# Redesigning a nanobody against a HicB antitoxin

The target is a bacterial HicB family antitoxin from a type II toxin-antitoxin system.

Target sequence: MGDQERYDISEVSLKPSLLTVIIFPDSGRYVAKCPELDLATEMDTPHEAVEAIVQMLKEYAEDYHSREEMFARSPNRAHHKPYIDVLLECKTDWDIQELLEIKYGHLHLQPVSTGVA

Starting nanobody, numbered sequentially along the chain: QVKLEESGGGSVQAGGSLRLSCAASGHTSGIKSMGWFRQVPGKEREGVARIETSVGIPWYADSVRDRFTISQDNAKNTVYLQMNSLKLEDTAIYYCTLRQYIPGLPGIARRVWGQGTQVTVSS

In silico complex, binder last:
């Protein structure tokens, strides 16, 4: 009986954060990189870079789906399919964003005195 | 064991502003994101705004973009929702929520909800 702790199992998300977005500065701009799918883009601000990579994820998943036979035979891209299947279940950009673990790479030298943690 | 404490709700006339606050306390390590959903009775909860707390990147529902601003104070594990240019359709119960990684389950985060606060916009 689960009465000693009112833990609501419905509040536990069993879906992993599926994909990683690493943000790092590069020559006055910011790169966002998704290593699981080998995607990267560069914009003027971290927020713009993350927005851009969300659009790239959406477009890549649609492209992969439309040409699945080609991608599934590629030794460098066949393993992307499980990620693509989950991305295609997303109905909005908000849903895609929920799948991301977003973090700074090598940003401990930022202008403020302390970083995260 | 993480607890969310919400404040700042209430009644306001259309065109007005409100500021919601939500503070996380207790076991607060591993927080991925904090934000708000809202619910009109008889409808499903819908996302309003969220911030990825480790990087400070905000996300907004299209219906509130440019009117609402989410921000954070990481030292206090607190997020704020500044709601400007409020409309009648913004009337709802606003639930603070967070996602928190579960130790030992890499990449898996649970969702925790606050008790909700009523926001009422009148003409």

All structures and binding effects here are predicted by computer, and none has been measured in a laboratory.

Round 1. The starting design takes I57V/R99Q. In CDR2, I57 rests against target H47 and V50, while R99 in CDR3 forms a salt bridge with target E98 and hydrogen-bonds to its backbone. The variant comes out behind in the prediction and is dropped. It has no reliable placement on the target, so the cost could lie in the smaller hydrophobic side chain, the lost charge or both.

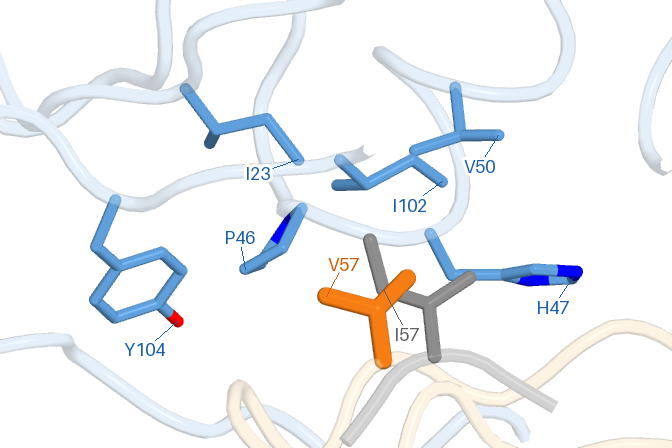
I57V near target H47 and V50, with the old side chain in gray, the new one in orange and target residues in blue. Here and below, any dashes link polar atoms that lie close in one sampled model; the discussion ignores those that don't recur across predictions.

Round 2. Next is S54M/I108Y. S54 in CDR2 hydrogen-bonds to the backbone of target I102, and I108 in CDR3 lies against target L14 and P16. The prediction is essentially level, so the starting design remains the current lead. M54 loses the bond and only grazes target Y104, while Y108 covers the same residues as isoleucine. New bonds from CDR3 to the target backbone at S13 and K15 may offset the loss.

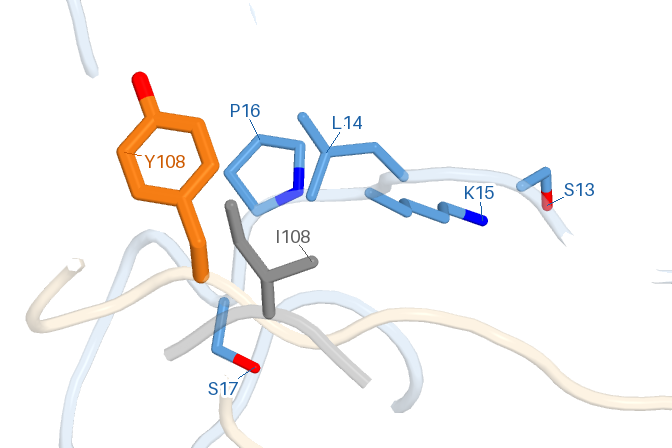
I108Y beside target L14, K15 and P16.

Round 3. R50E/I57T alters CDR2. R50 lies against target W94, hydrogen-bonds to Q97 and pairs with E98, and I57 touches target H47 and V50. The modelled interface deteriorates sharply, and both changes are discarded. No dependable pose emerges. Glutamate would put a negative charge beside target E98, a likely repulsion, though threonine also makes a hydrophobic contact more polar.

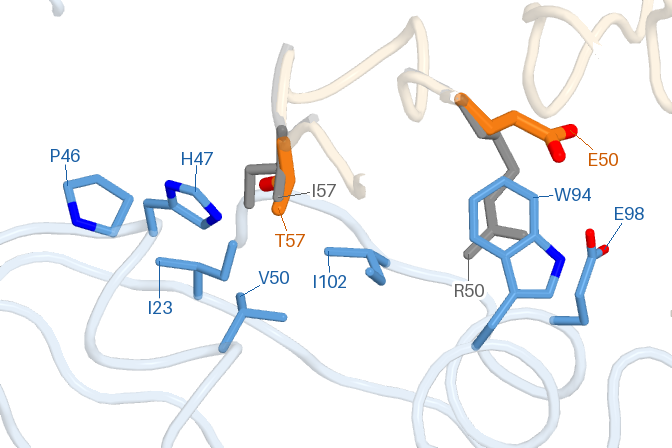
R50E/I57T laid onto the earlier design's pose, near target V50, W94 and E98.

Round 4. S54W/R111Y replaces the serine bonded to target I102 and a CDR3 arginine that makes a salt bridge with target E98 and a backbone bond with E11. It scores below the current lead. W54 meets target Q110 and Y111 hydrogen-bonds to target E98, but the nanobody shifts, and its K32 loses a bond to the backbone of target L100. The bulky rings may not fit the original arrangement.

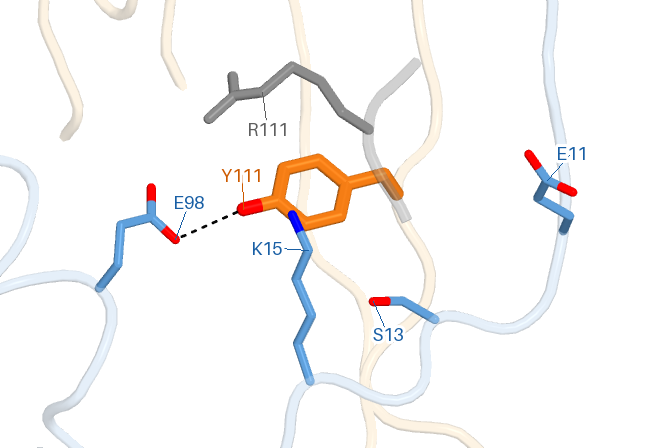
R111Y among target E11, S13, K15 and E98.

Round 5. S54T/V55L/G107N touches both edges of the interface. S54 bonds to target I102, V55 lies along the target's I102–Y104 strand with a backbone bond to Y104, and G107 in CDR3 bonds through its backbone to target S17. The set is expected to hurt and is left behind. L55 reaches target I23 and Y104, but T54 and N107 make only glancing contact. Losing hydrogen bonds at all three positions is a plausible cause.

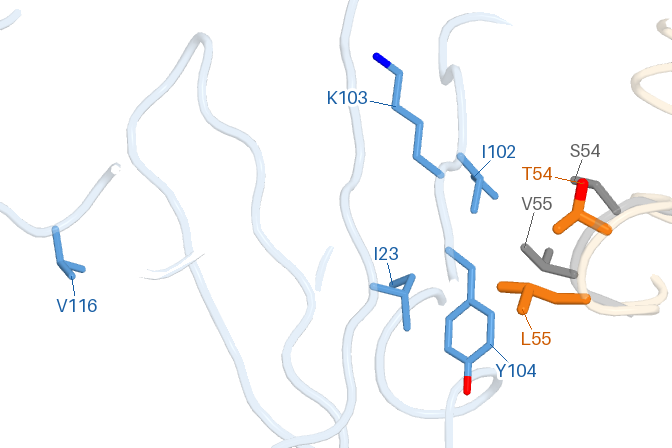
V55L and S54T near target I23, I102, K103 and Y104.

Round 6. In P58T/A109S, the CDR2 proline touches target H47 and bonds to it through the backbone, while the CDR3 alanine only brushes target S13. The variant comes out ahead in the prediction and becomes the current lead. T58 keeps the backbone bond and adds another hydrogen bond to target H47. S109 bonds to the backbone of target K15 through both main chain and side chain. Small hydroxyl-bearing residues seem to suit these polar partners, although their separate contributions are unknown.

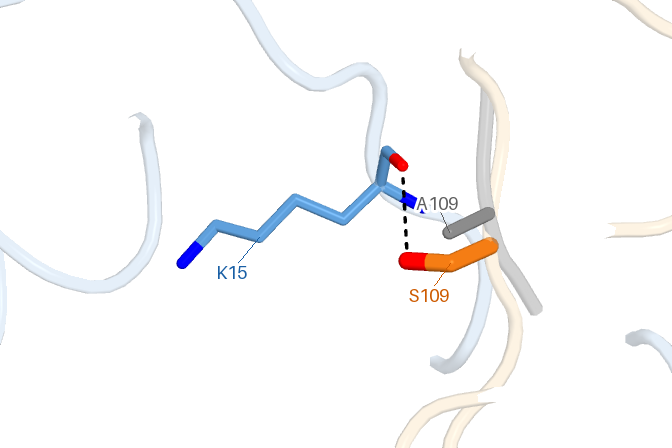
A109S next to target K15.

Round 7. V55T/R110Y/R111T follows. V55 lines target I102–Y104, R110 in CDR3 skims target S13 and L14, and R111 has a backbone bond to target S13 and a salt bridge to E98. The modelled interface deteriorates, so the current lead stands. T55 keeps only target Y104, Y110 meets V12, and T111 hardly reaches S13. The binder's R99 also loses its salt bridge to target E98, and the new contacts apparently fail to cover these losses.

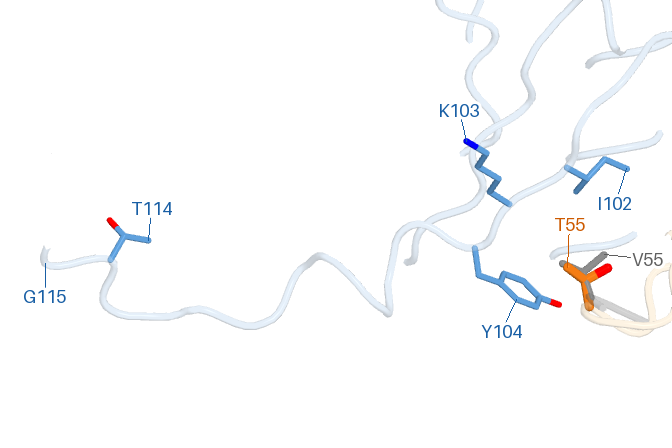
V55T beside target I102, K103 and Y104.

Round 8. I57Q/I108Y exchanges two isoleucines. I57 now nestles among target I23, P46, H47, V50 and I102, and I108 touches target L14 and P16. This pair scores below the current lead and is set aside. Q57 hydrogen-bonds to target H47 but covers less of the patch, Y108 retains only P16, and the pose moves. Since I108Y was part of a neutral pair in round 2, the polar glutamine in a largely hydrophobic site is the likelier cause.

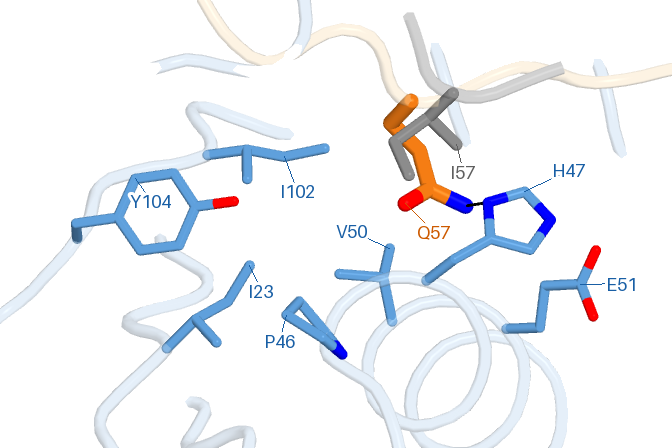
I57Q among target I23, P46, H47, V50 and I102.

Round 9. E52W/V55T/R111T starts from E52 in CDR2 touching target I102, V55 along target I102–Y104, and R111 bonded to target S13 and E98. The modelled interface improves greatly, and all three changes are carried forward. W52 spreads across target V50, Q97 and I102, while T55 touches Y104 and T111 makes little contact. Both threonines also appeared in round 7, which points to the tryptophan, probably because a broad ring suits this mostly nonpolar surface better than a carboxylate. R110Y also differs between those rounds, so the comparison is imperfect.

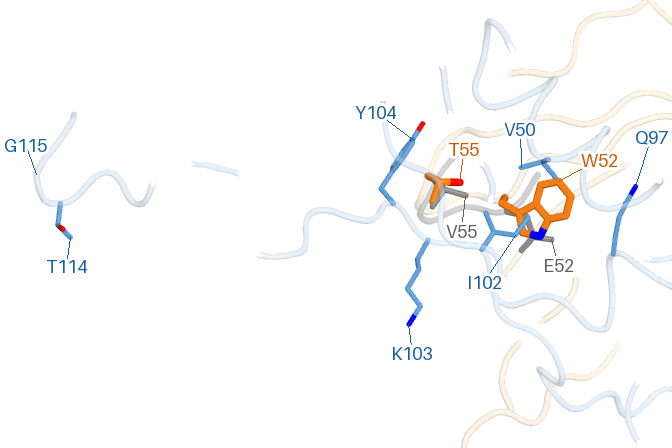
V55T and E52W near target V50, Q97, I102 and Y104.

Round 10. K32L/R50Y swaps two basic residues. K32 in CDR1 hydrogen-bonds to target S17 and the backbone of L100, and R50 engages target W94, Q97 and E98. The variant falls far behind in the prediction and is dropped. Its position on the target is uncertain. Leucine's side chain cannot make lysine's hydrogen bonds and tyrosine cannot supply a salt bridge, so either could be responsible.

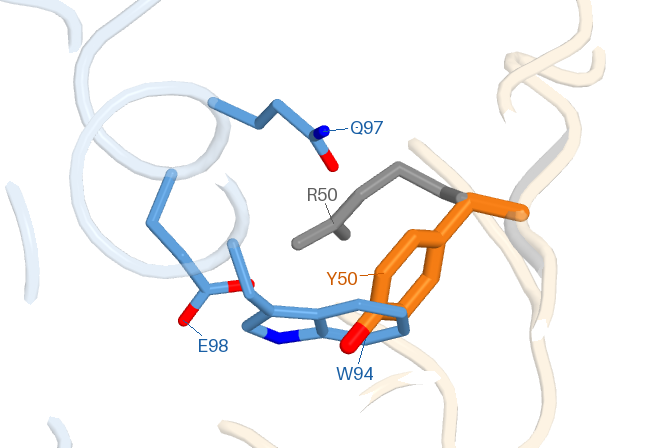
R50Y laid onto the earlier design's pose, beside target W94, Q97 and E98.

Round 11. With R50T/I102N/T111D, the arginine spanning target W94, Q97 and E98 changes along with two CDR3 residues: the binder's I102, which grazes target L14, and T111, which grazes target S13 and E98. The combination is expected to hurt badly and is not kept. T50 still bonds to target Q97 but loses W94 and the salt bridge, and N102 remains marginal. D111 sits close to target E98, so that acid trades a positive partner for a negative neighbor, probably a poor exchange.

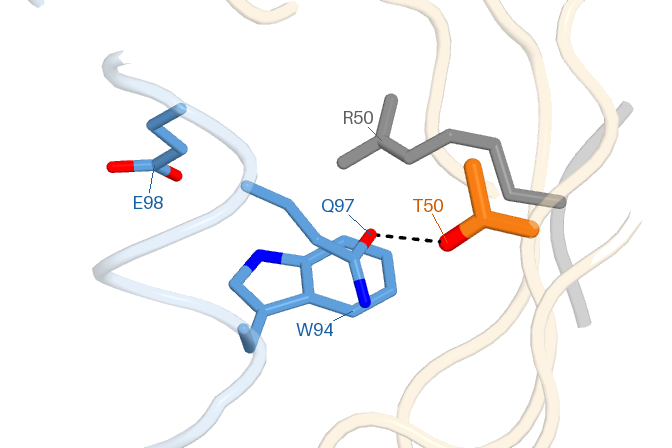
R50T with target W94, Q97 and E98.

Round 12. Next comes T53I/R99L. T53 in CDR2 has no lasting target contact. R99 lies against target K15 and E98, pairing with the latter and bonding to the backbone of S13. The variant scores above the current lead and replaces it. L99 still touches both K15 and E98, and the binder's K32 gains a bond to the backbone of target E98. Leucine may fit their aliphatic stems without crowding K15 with positive charge, a nonpolar fit that round 1's glutamine would offer less well. I53 stays off the target, though it could act indirectly.

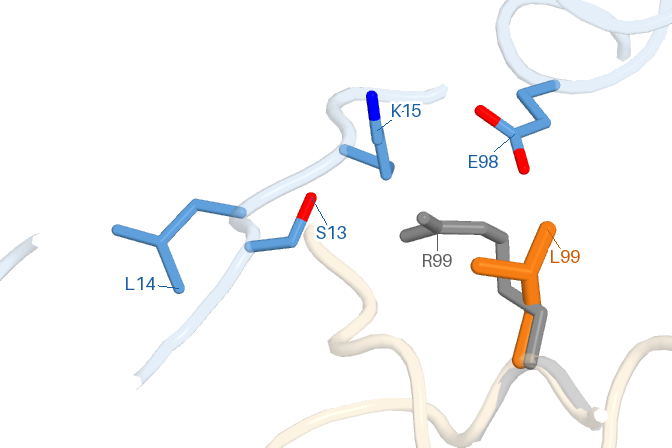
R99L near target S13, K15 and E98.

Round 13. W59S/I108V shrinks a CDR2 tryptophan lying against target E51, W94 and Q97, and the isoleucine over target L14 and P16. The predicted result is about even, and the current lead is retained. S59 hydrogen-bonds to target E51 and Q97, the backbone of binder Y60 also bonds to E51, and V108 keeps isoleucine's partners. Polar bonds appear to make up for the missing ring.

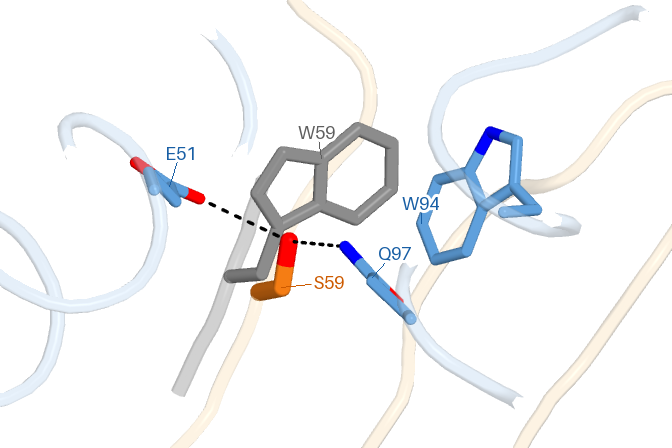
W59S near target E51, W94 and Q97.

Round 14. G35N/R50Y/S109T involves a CDR1 glycine just within reach of target W94, the arginine bonded to target W94, Q97 and E98, and the serine whose backbone pairs with target K15. It scores far below the current lead and is discarded. The complex cannot be modelled with confidence. R50Y, shared with round 10, is the main suspect, although asparagine could also crowd target W94.

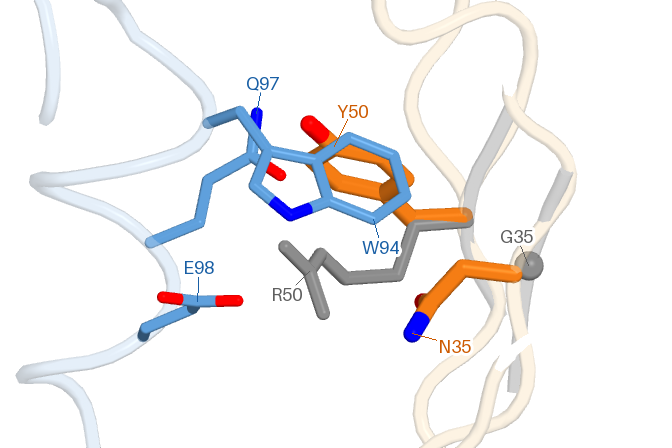
R50Y and G35N laid onto the earlier design's pose, near target W94, Q97 and E98.

Round 15. W52T/W59Y replaces the tryptophan covering target V50, Q97 and I102 and the one against target E51, W94 and Q97. The modelled interface deteriorates severely, leaving the current lead in place. Y59 keeps its partners and adds target V50 and V54, whereas T52 scarcely reaches I102. With position 59 seemingly tolerant in round 13, the loss of the large ring at 52 is the likely reason.

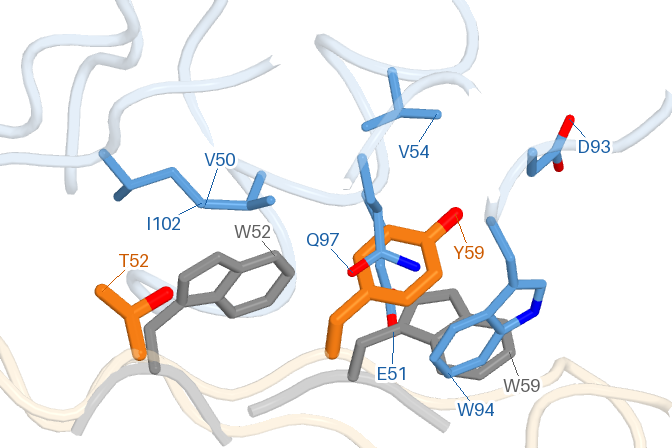
W59Y and W52T among target V50, E51, W94, Q97 and I102.

Round 16. In R50N/S109N/R110F, R50 holds target W94, Q97 and E98, S109 makes its backbone bond to target K15, and R110 touches target V12. The variant comes out far behind in the prediction and is dropped. No trustworthy pose is available to separate the changes. Asparagine is short and uncharged, so it probably cannot span arginine's partners.

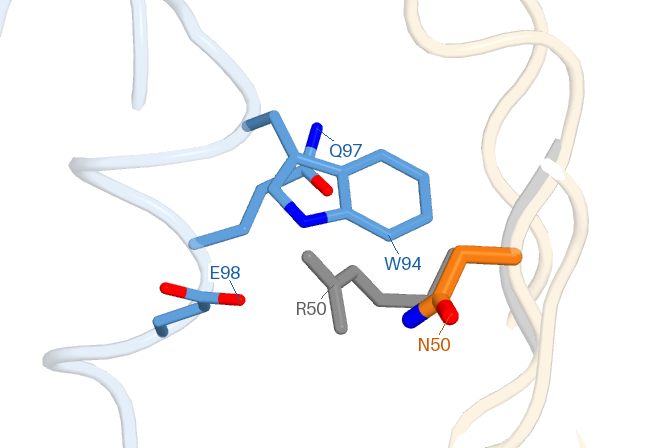
R50N laid onto the earlier design's pose, beside target W94, Q97 and E98.

Round 17. S109M/R110L/T111K rewrites a stretch of CDR3 in which S109 and T111 pair with the target backbone at K15 and S13, and R110 touches target V12. The changes are expected to hurt and are not adopted. Those contacts survive, M109 reaches target S17, and K111 adds a salt bridge to target E98. However, binder L99 loses target K15, G107 loses a bond to S17, and I108 loses P16. The longer side chains may disturb the loop's fit.

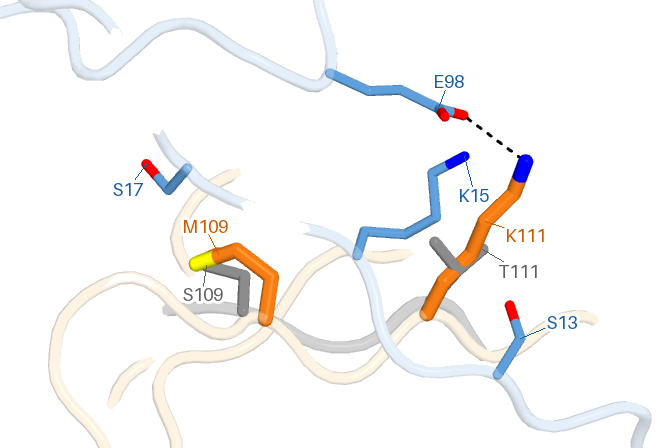
T111K and S109M near target S13, K15, S17 and E98, with the old binder laid onto the new pose.

The best design overall is the one from round 12, carrying E52W/T53I/V55T/P58T/R99L/A109S/R111T. It scores far above the starting nanobody, and its interface is predicted with confidence.

Final sequence: QVKLEESGGGSVQAGGSLRLSCAASGHTSGIKSMGWFRQVPGKEREGVARIWISTGITWYADSVRDRFTISQDNAKNTVYLQMNSLKLEDTAIYYCTLLQYIPGLPGISRTVWGQGTQVTVSS

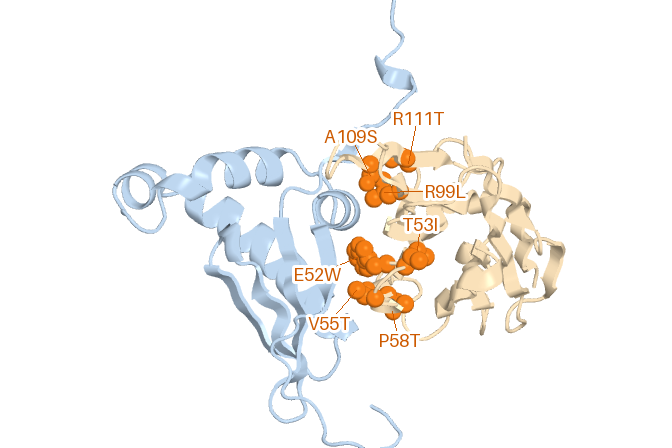
The final complex, with the target in pale blue, the binder in pale orange and side chains that differ from the start as orange spheres.

So what does this target want? The predictions favor arginine at binder position 50, long enough to lie against target W94, bond to Q97 and pair with E98. Every variant that replaces it falls far behind, though each carries other changes too. They also favor a large aromatic at 52, over target V50, Q97 and I102, and isoleucine at 57, against target P46, V50 and Y104. Around these, the best design has threonine at 58 bonding to target H47, lysine at 32 bonding to target S17 and the backbone of E98 and L100, and leucine at 99 between target K15 and E98.

In CDR3, the predictions favor small residues at 107, 109 and 111, where the main chain pairs with target S17, K15 and S13. Positions 59 and 108 look more forgiving. They weigh against shrinking 52, making 57 smaller or polar, and placing an acid near target E98. An extra salt bridge to E98 is no assurance of a predicted gain, particularly when neighboring contacts are lost along the way.